# Reading a Helical Binder Against a Polymerase Beta Nucleotidyltransferase Domain

The target is a Polymerase beta nucleotidyltransferase domain-containing protein from the Bacteroidota/Chlorobiota group.

Target sequence: MEVKQEILSKLIEYSNLVKKEFDVNKILLYGSYAKGTQRKDSDIDVAVILKSRDKSKKIEISKKLFLLAYKIESRIEPKCVLESELKNLEPASILSDILRNSE

Starting binder: QVEEGEEEEVAEELLRPFRRLARVLRRMLRRARSRRRRREVKRLIEMFLEEDPFSERFERRLLRVIDKYGGGRAREVVEEAFRIAYAQ

The predicted pose of the binder on its target:
Amino acid sequence: MEVKQEILSKLIEYSNLVKKEFDVNKILLYGSYAKGTQRKDSDIDVAVILKSRDKSKKIEISKKLFLLAYKIESRIEPKCVLESELKNLEPASILSDILRNSE
Amino acid sequence: QVEEGEEEEVAEELLRPFRRLARVLRRMLRRARSRRRRREVKRLIEMFLEEDPFSERFERRLLRVIDKYGGGRAREVVEEAFRIAYAQ
Repeated sequence: MEVKQEILSKLIEYSNLVKKEFDVNKILLYGSYAKGTQRKDSDIDVAVILKSRDKSKKIEISKKLFLLAYKIESRIEPKCVLESELKNLEPASILSDILRNSE
Repeated sequence: QVEEGEEEEVAEELLRPFRRLARVLRRMLRRARSRRRRREVKRLIEMFLEEDPFSERFERRLLRVIDKYGGGRAREVVEEAFRIAYAQ
């Protein structure tokens, strides 16, 4: 549950940039950072849940999400998720709502 | 209900290898301590973003840089990602 302030600040910055470019449902932390099992070299796994339903655009969108992460914090590993795919998300991921304050 | 066309199915099959390549590139960048190594990795990231990430040209360039700086596990991940992508 404890995310260092530096990482949280980068996640907020990333989230704001993504929301400017895409129609975002929500942005969630998952994986080792959500579970608190991260190591120094762990990726920061972020699910970007979009309101779009167009699966054919996911690679194009994923490139843009990667570019934004590369510019902000290279440890951020974004995953493009459509709302229709929410039931297919990994159930073991702890979807910490560390971004609730940015709503 | 008719399943989606081949284009949508191919796009879905490429997402996992795409994410694997992205992860390798990100880790290579984080581990690039010298200016020369960082420059080479940044060039790979530019190719990944601007070109077809599943081209033979990109594969050769990526594997060459992996081999140059050591990364046996990275090499295997990349080879598998391209194998999956080429099967499409």

Every structure here is a computed model, and every verdict on binding is a prediction drawn from how the modelled interface scores, not a measurement.

## R to L at position 26

R26 sits on the binder's first helix, and this variant replaces it with leucine. In the R26L variant, the bond with the target is predicted to be far weaker than in the starting design, which remains the incumbent. The arginine lies against the target's F66, S74 and E77. With leucine, the model no longer settles on a trustworthy arrangement, so there are no new contacts to read. A likely factor is charge: arginine can complement the acidic E77, while leucine offers only a greasy surface.

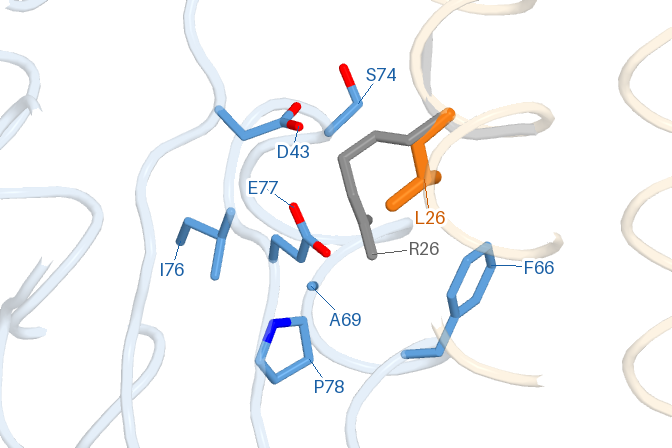
R26L on the earlier design's pose, with the old side chain in gray, the new one in orange and the target's D43, F66, A69, S74, I76, E77 and P78 in blue. Dashes in these pictures mark polar contacts in a single prediction; a bond that most other predictions lack is treated as absent in the text.

## R to Q at position 19

Also on the first helix, R19 gives way to glutamine. The interaction made by the R19Q variant is predicted to gain strength over the incumbent, so Q19 is carried forward. The arginine rests against the target's K79, placing two positive charges side by side. Glutamine has no charge and makes only light contact with S62, P78 and K79. The binder's L15 also loosens its hold on the target's I59. Relief from the repulsion at K79 probably outweighs these thinner contacts.

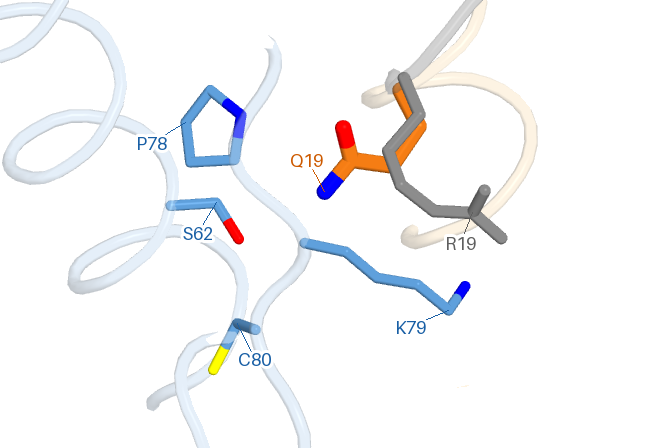
R19Q beside the target's S62, P78, K79 and C80.

## A to G at position 22

A22 is a small residue on the first helix, facing the target's F66. This variant trims it to glycine. Its predicted binding outlook is neutral, about level with the incumbent, which stays in place with A22. Glycine leaves only a faint contact with F66, while the binder's L15 regains its packing against I59. The side chain lost is a single methyl group, which may be why so little changes.

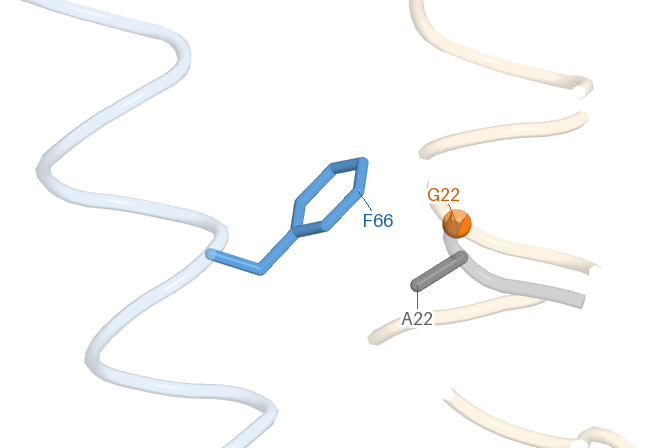
A22G next to the target's F66.

## L to I at position 14

L14, near the start of the same helix, rests on the target's I59. The replacement is isoleucine, a side chain of equal size but different shape. With I14 in place, the binder is predicted to underperform the incumbent, so L14 is kept. The contacts do not explain this: isoleucine still rests on I59, and the neighboring L15 even gains contact there. Shape may matter at this position, but the model does not show how.

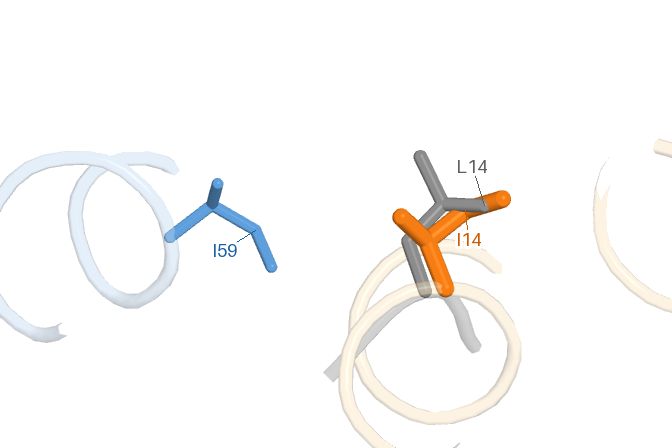
L14I against the target's I59.

## F to L at position 18

F18 lies one helical turn further along, against the target's I59, S62 and K63. Here leucine takes its place. Swapped into the incumbent, the change is predicted to impair binding badly, and F18 stays. Leucine keeps I59 and K63 but loses S62, and the binder's P53 comes away from K63. New contacts appear elsewhere, including a hydrogen bond from the backbone of the binder's F48 to K63, but they do not rescue the prediction. The smaller, non-aromatic side chain probably covers this patch less fully.

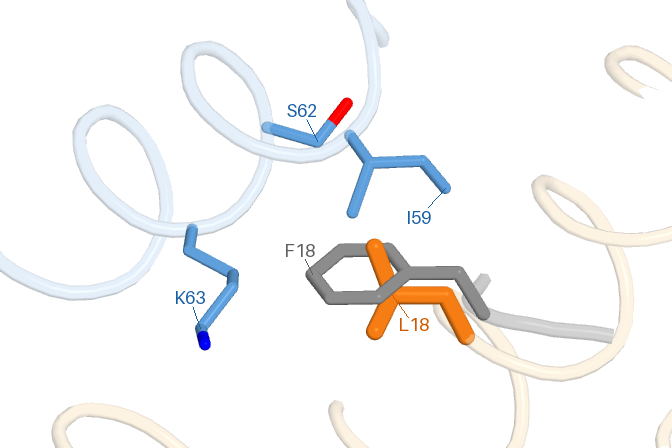
F18L with the target's I59, S62 and K63.

## L to M at position 14

Position 14 returns, this time with methionine, which is flexible and unbranched. In the L14M variant, the bond with the target is predicted to be about as strong as in the incumbent, so L14 remains. Methionine makes only slight contact with the target's I59, where leucine sits firmly. That thinner contact seems to cost little, so contact with I59 alone is a poor guide to what this position needs.

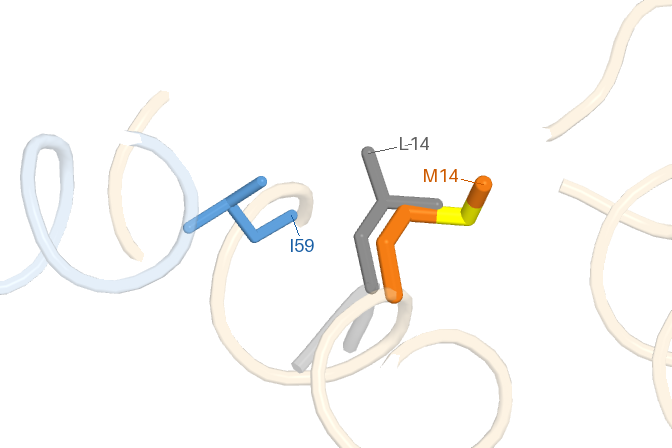
L14M against the target's I59.

## Q to S at position 19

This variant shortens the incumbent's Q19 to serine, another uncharged polar residue. The interaction is predicted to lose strength against the incumbent, and Q19 is retained. Serine gives up the light contacts with the target's S62, P78 and K79 for a faint one with E77. Elsewhere, the binder's R27 loses its salt bridge with the target's D43, though L15 moves back onto I59. Serine is probably too short to take over glutamine's role, but the loss at R27 may contribute as well.

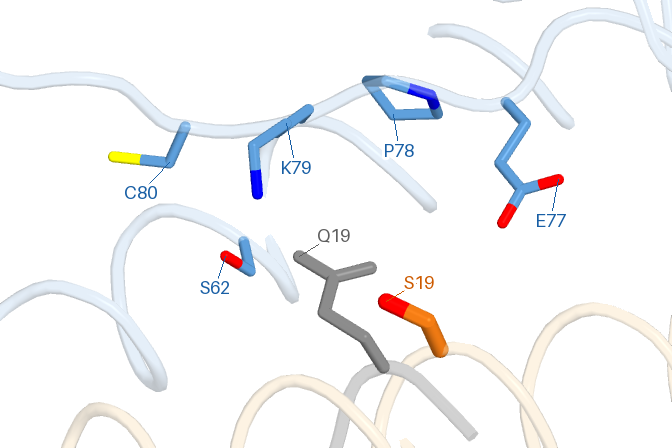
Q19S near the target's S62, E77, P78, K79 and C80.

## L to T at position 25

L25 is on the first helix and only grazes the target's F66. Threonine, shorter and more polar, replaces it. The predicted binding outlook is negative, and L25 stays. Threonine has no steady contact with the target. The binder's I45 and F48 also lose their packing on F66, and R27 loses its salt bridge with D43. F18 gains contact with F66, and the side chain of R26 gains a hydrogen bond to the backbone of S74, without making up the difference. The greasy leucine may help keep this neighborhood in order despite touching the target so little.

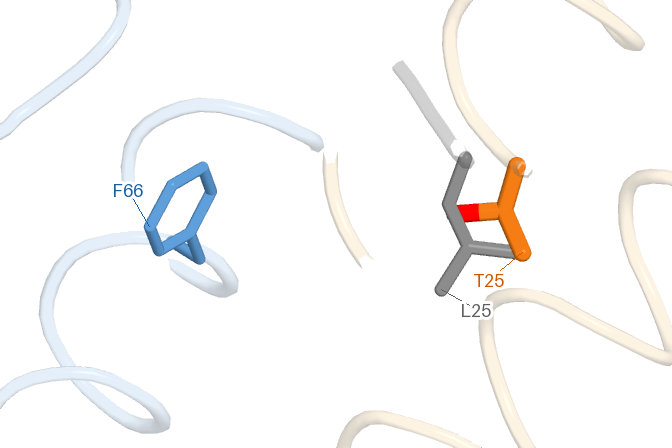
L25T near the target's F66.

## F to Y at position 48

F48 belongs to the second helix and stacks its side chain against the target's F66. Tyrosine keeps the aromatic ring and adds a hydroxyl group. With Y48 in place, the binder is predicted to fall far short of the incumbent, so F48 is kept. The model gives no dependable placement for the variant, leaving no contacts to compare. One plausible reading is that the added polar group is poorly tolerated in a greasy setting.

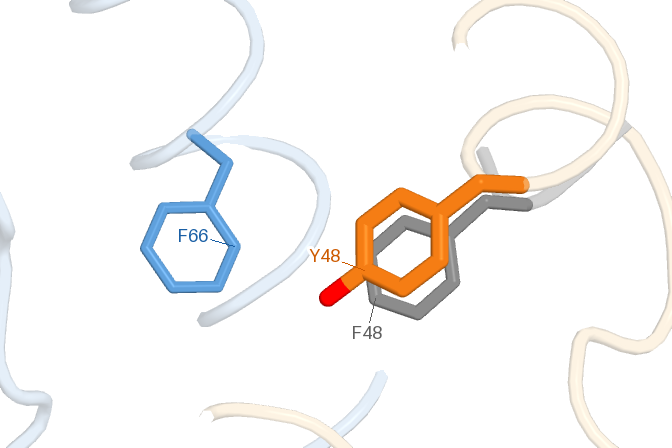
F48Y at the target's F66.

## R to E at position 23

R23, on the first helix, forms a salt bridge with the target's E77. This variant reverses its charge with glutamate. Swapped into the incumbent, the change is predicted to impair binding severely, and R23 stays. Glutamate still lies against E77, but now as a like charge, with the acidic D43 also close by. The binder's L14 loses I59 while L15 gains it. Replacing attraction with repulsion is the likeliest reason for the drop.

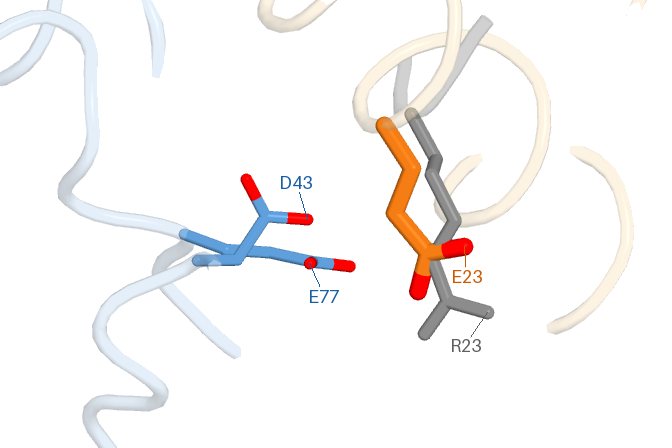
R23E facing the target's D43 and E77.

## L to H at position 15

L15 is on the first helix, lightly touching the target's K58, I59 and S62. Histidine replaces it. In the L15H variant, the bond with the target is predicted to be stronger than in the incumbent, so H15 joins Q19 in the design carried forward. Histidine packs against K58 and forms a hydrogen bond with S62. In exchange, the binder's L14 loses its packing on I59. A polar ring that can bond with S62 probably suits this spot better than a purely greasy side chain.

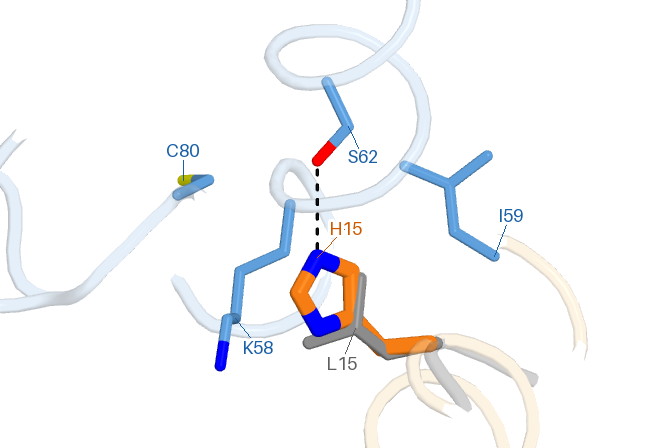
L15H with the target's K58, I59, S62 and C80.

## L to Y at position 49

L49, on the second helix, nestles against the target's K63, F66 and L67, and its backbone hydrogen-bonds to K63. The replacement is tyrosine, which is larger, aromatic and partly polar. The interaction is predicted to lose a great deal of strength against the incumbent, and L49 remains. Tyrosine preserves all of those direct contacts. The losses lie nearby: I45 and F48 no longer pack on F66, and R27 no longer bridges to D43. The bulkier side chain may disturb its neighbors, although R26 does gain a side-chain hydrogen bond to the backbone of S74.

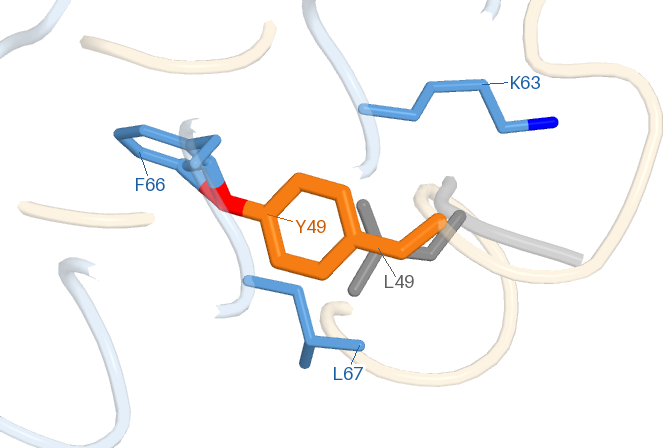
L49Y with the target's K63, F66 and L67.

## F to Y at position 18

At position 18, tyrosine now stands in for phenylalanine, keeping the ring but adding a hydroxyl. The predicted binding outlook is strongly negative, so F18 stays. Y18 still covers the target's I59, S62 and K63, and H15 even gains packing on I59. The one recorded loss is P53's contact with K63. The added polarity may be unwelcome here, but the contacts alone do not account for so large a drop.

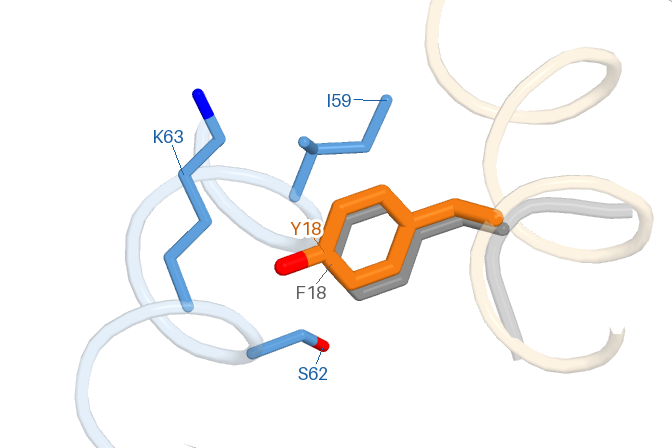
F18Y with the target's I59, S62 and K63.

## A to T at position 11

A11, toward the beginning of the first helix, rests on the target's S56. Threonine adds a little bulk and a hydroxyl. With T11 in place, the binder is predicted to roughly match the incumbent, which keeps A11. The contact with S56 is present either way. The added group brings no new recorded contact, in keeping with the flat result.

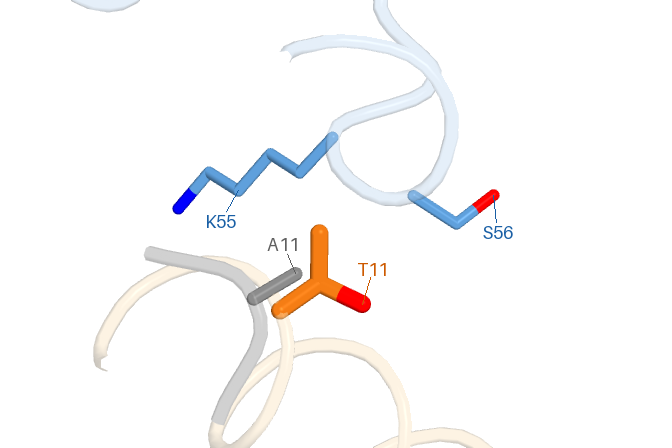
A11T beside the target's K55 and S56.

## A to G at position 22, with H15 present

Glycine is placed at position 22 again, now in the design carrying both Q19 and H15. Swapped into this incumbent, the change is not predicted to alter binding appreciably, and A22 is kept. As before, contact with the target's F66 fades to a light touch. This time the binder's R26 packs against F66, which may help offset the missing methyl group.

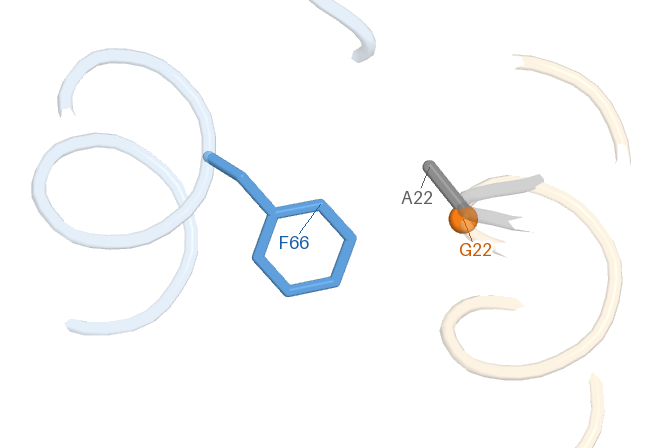
A22G next to the target's F66, in the design carrying H15.

## L to M at position 25

Methionine replaces L25, remaining greasy but becoming more flexible. In the L25M variant, the bond with the target is predicted to be weaker than in the incumbent, so L25 stays. Leucine's light contact with the target's F66 disappears. The binder's F48 also loses its packing on F66, and R26 loses its contact with R75. Greasiness alone does not seem to be enough here; leucine's particular shape may matter.

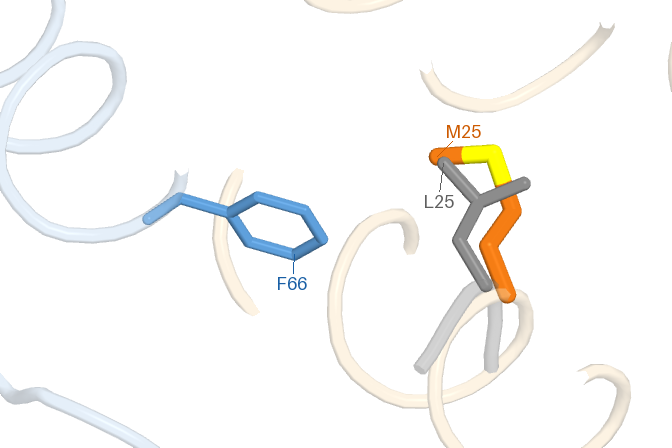
L25M near the target's F66.

## L to Q at position 49

Glutamine replaces L49 with a polar side chain. The interaction is predicted to lose much of its strength against the incumbent, and L49 is retained. Glutamine still packs on the target's K63, but gives up F66 and L67. Its side chain hydrogen-bonds to the backbone of K63, whereas in the incumbent the bond to K63 comes from the binder's own backbone. Losing greasy cover over F66 and L67 probably costs more than the new bond returns.

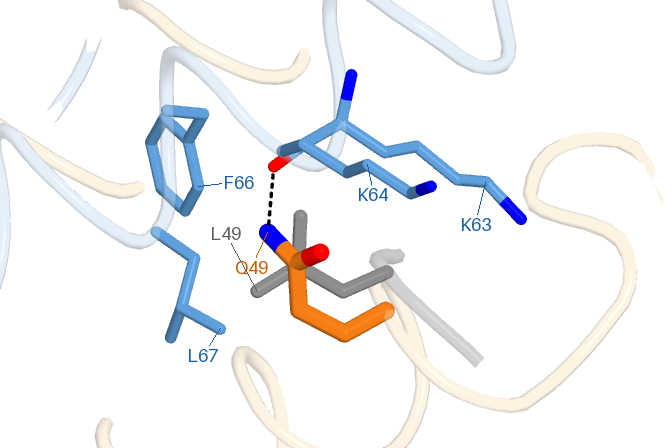
L49Q with the target's K63, K64, F66 and L67.

## The final design

The overall best is the design carrying Q19 and H15, predicted to bind far better than the starting binder.

Final binder: QVEEGEEEEVAEELHRPFQRLARVLRRMLRRARSRRRRREVKRLIEMFLEEDPFSERFERRLLRVIDKYGGGRAREVVEEAFRIAYAQ

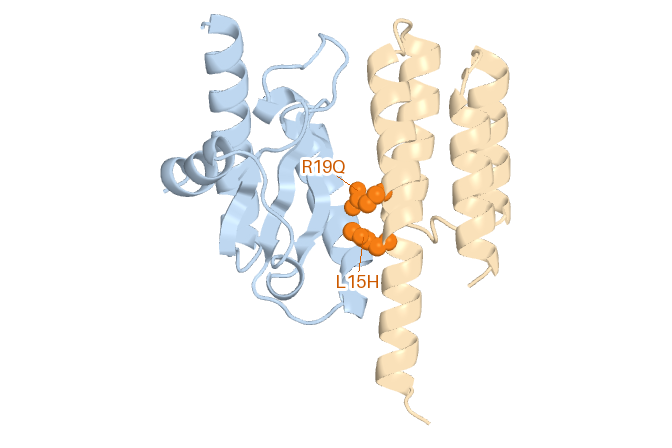
The whole final complex, with the target in pale blue, the binder in pale orange and the side chains that differ from the start as orange spheres.

## What this target wants from a binder

The predictions favor a greasy core around the target's F66, with phenylalanine at binder positions 18 and 48 and leucine at 49. F18 also covers I59, S62 and K63. Tyrosine fares badly at all three positions, even where direct contacts survive, so similar contacts do not guarantee a similar result. Leucine is also favored at 25, despite its light touch.

Around this core, charge should match the target. Arginine at 23 suits the acidic E77, and glutamate there is strongly disfavored. Arginine is likewise preferred over leucine at 26. R27 and R30 both form salt bridges with D43 in the final model, though neither was varied directly. Near the basic K79, uncharged glutamine at 19 is favored over both arginine and the shorter serine.

At 15, histidine is favored over leucine, probably because it can bond with S62. Positions 11 and 22 tolerate the small changes tried. Position 14 accepts methionine but not isoleucine, for reasons the contacts leave open. The main things to avoid are positive charge beside K79, negative charge beside D43 and E77, and polar groups in the greasy patch around F66.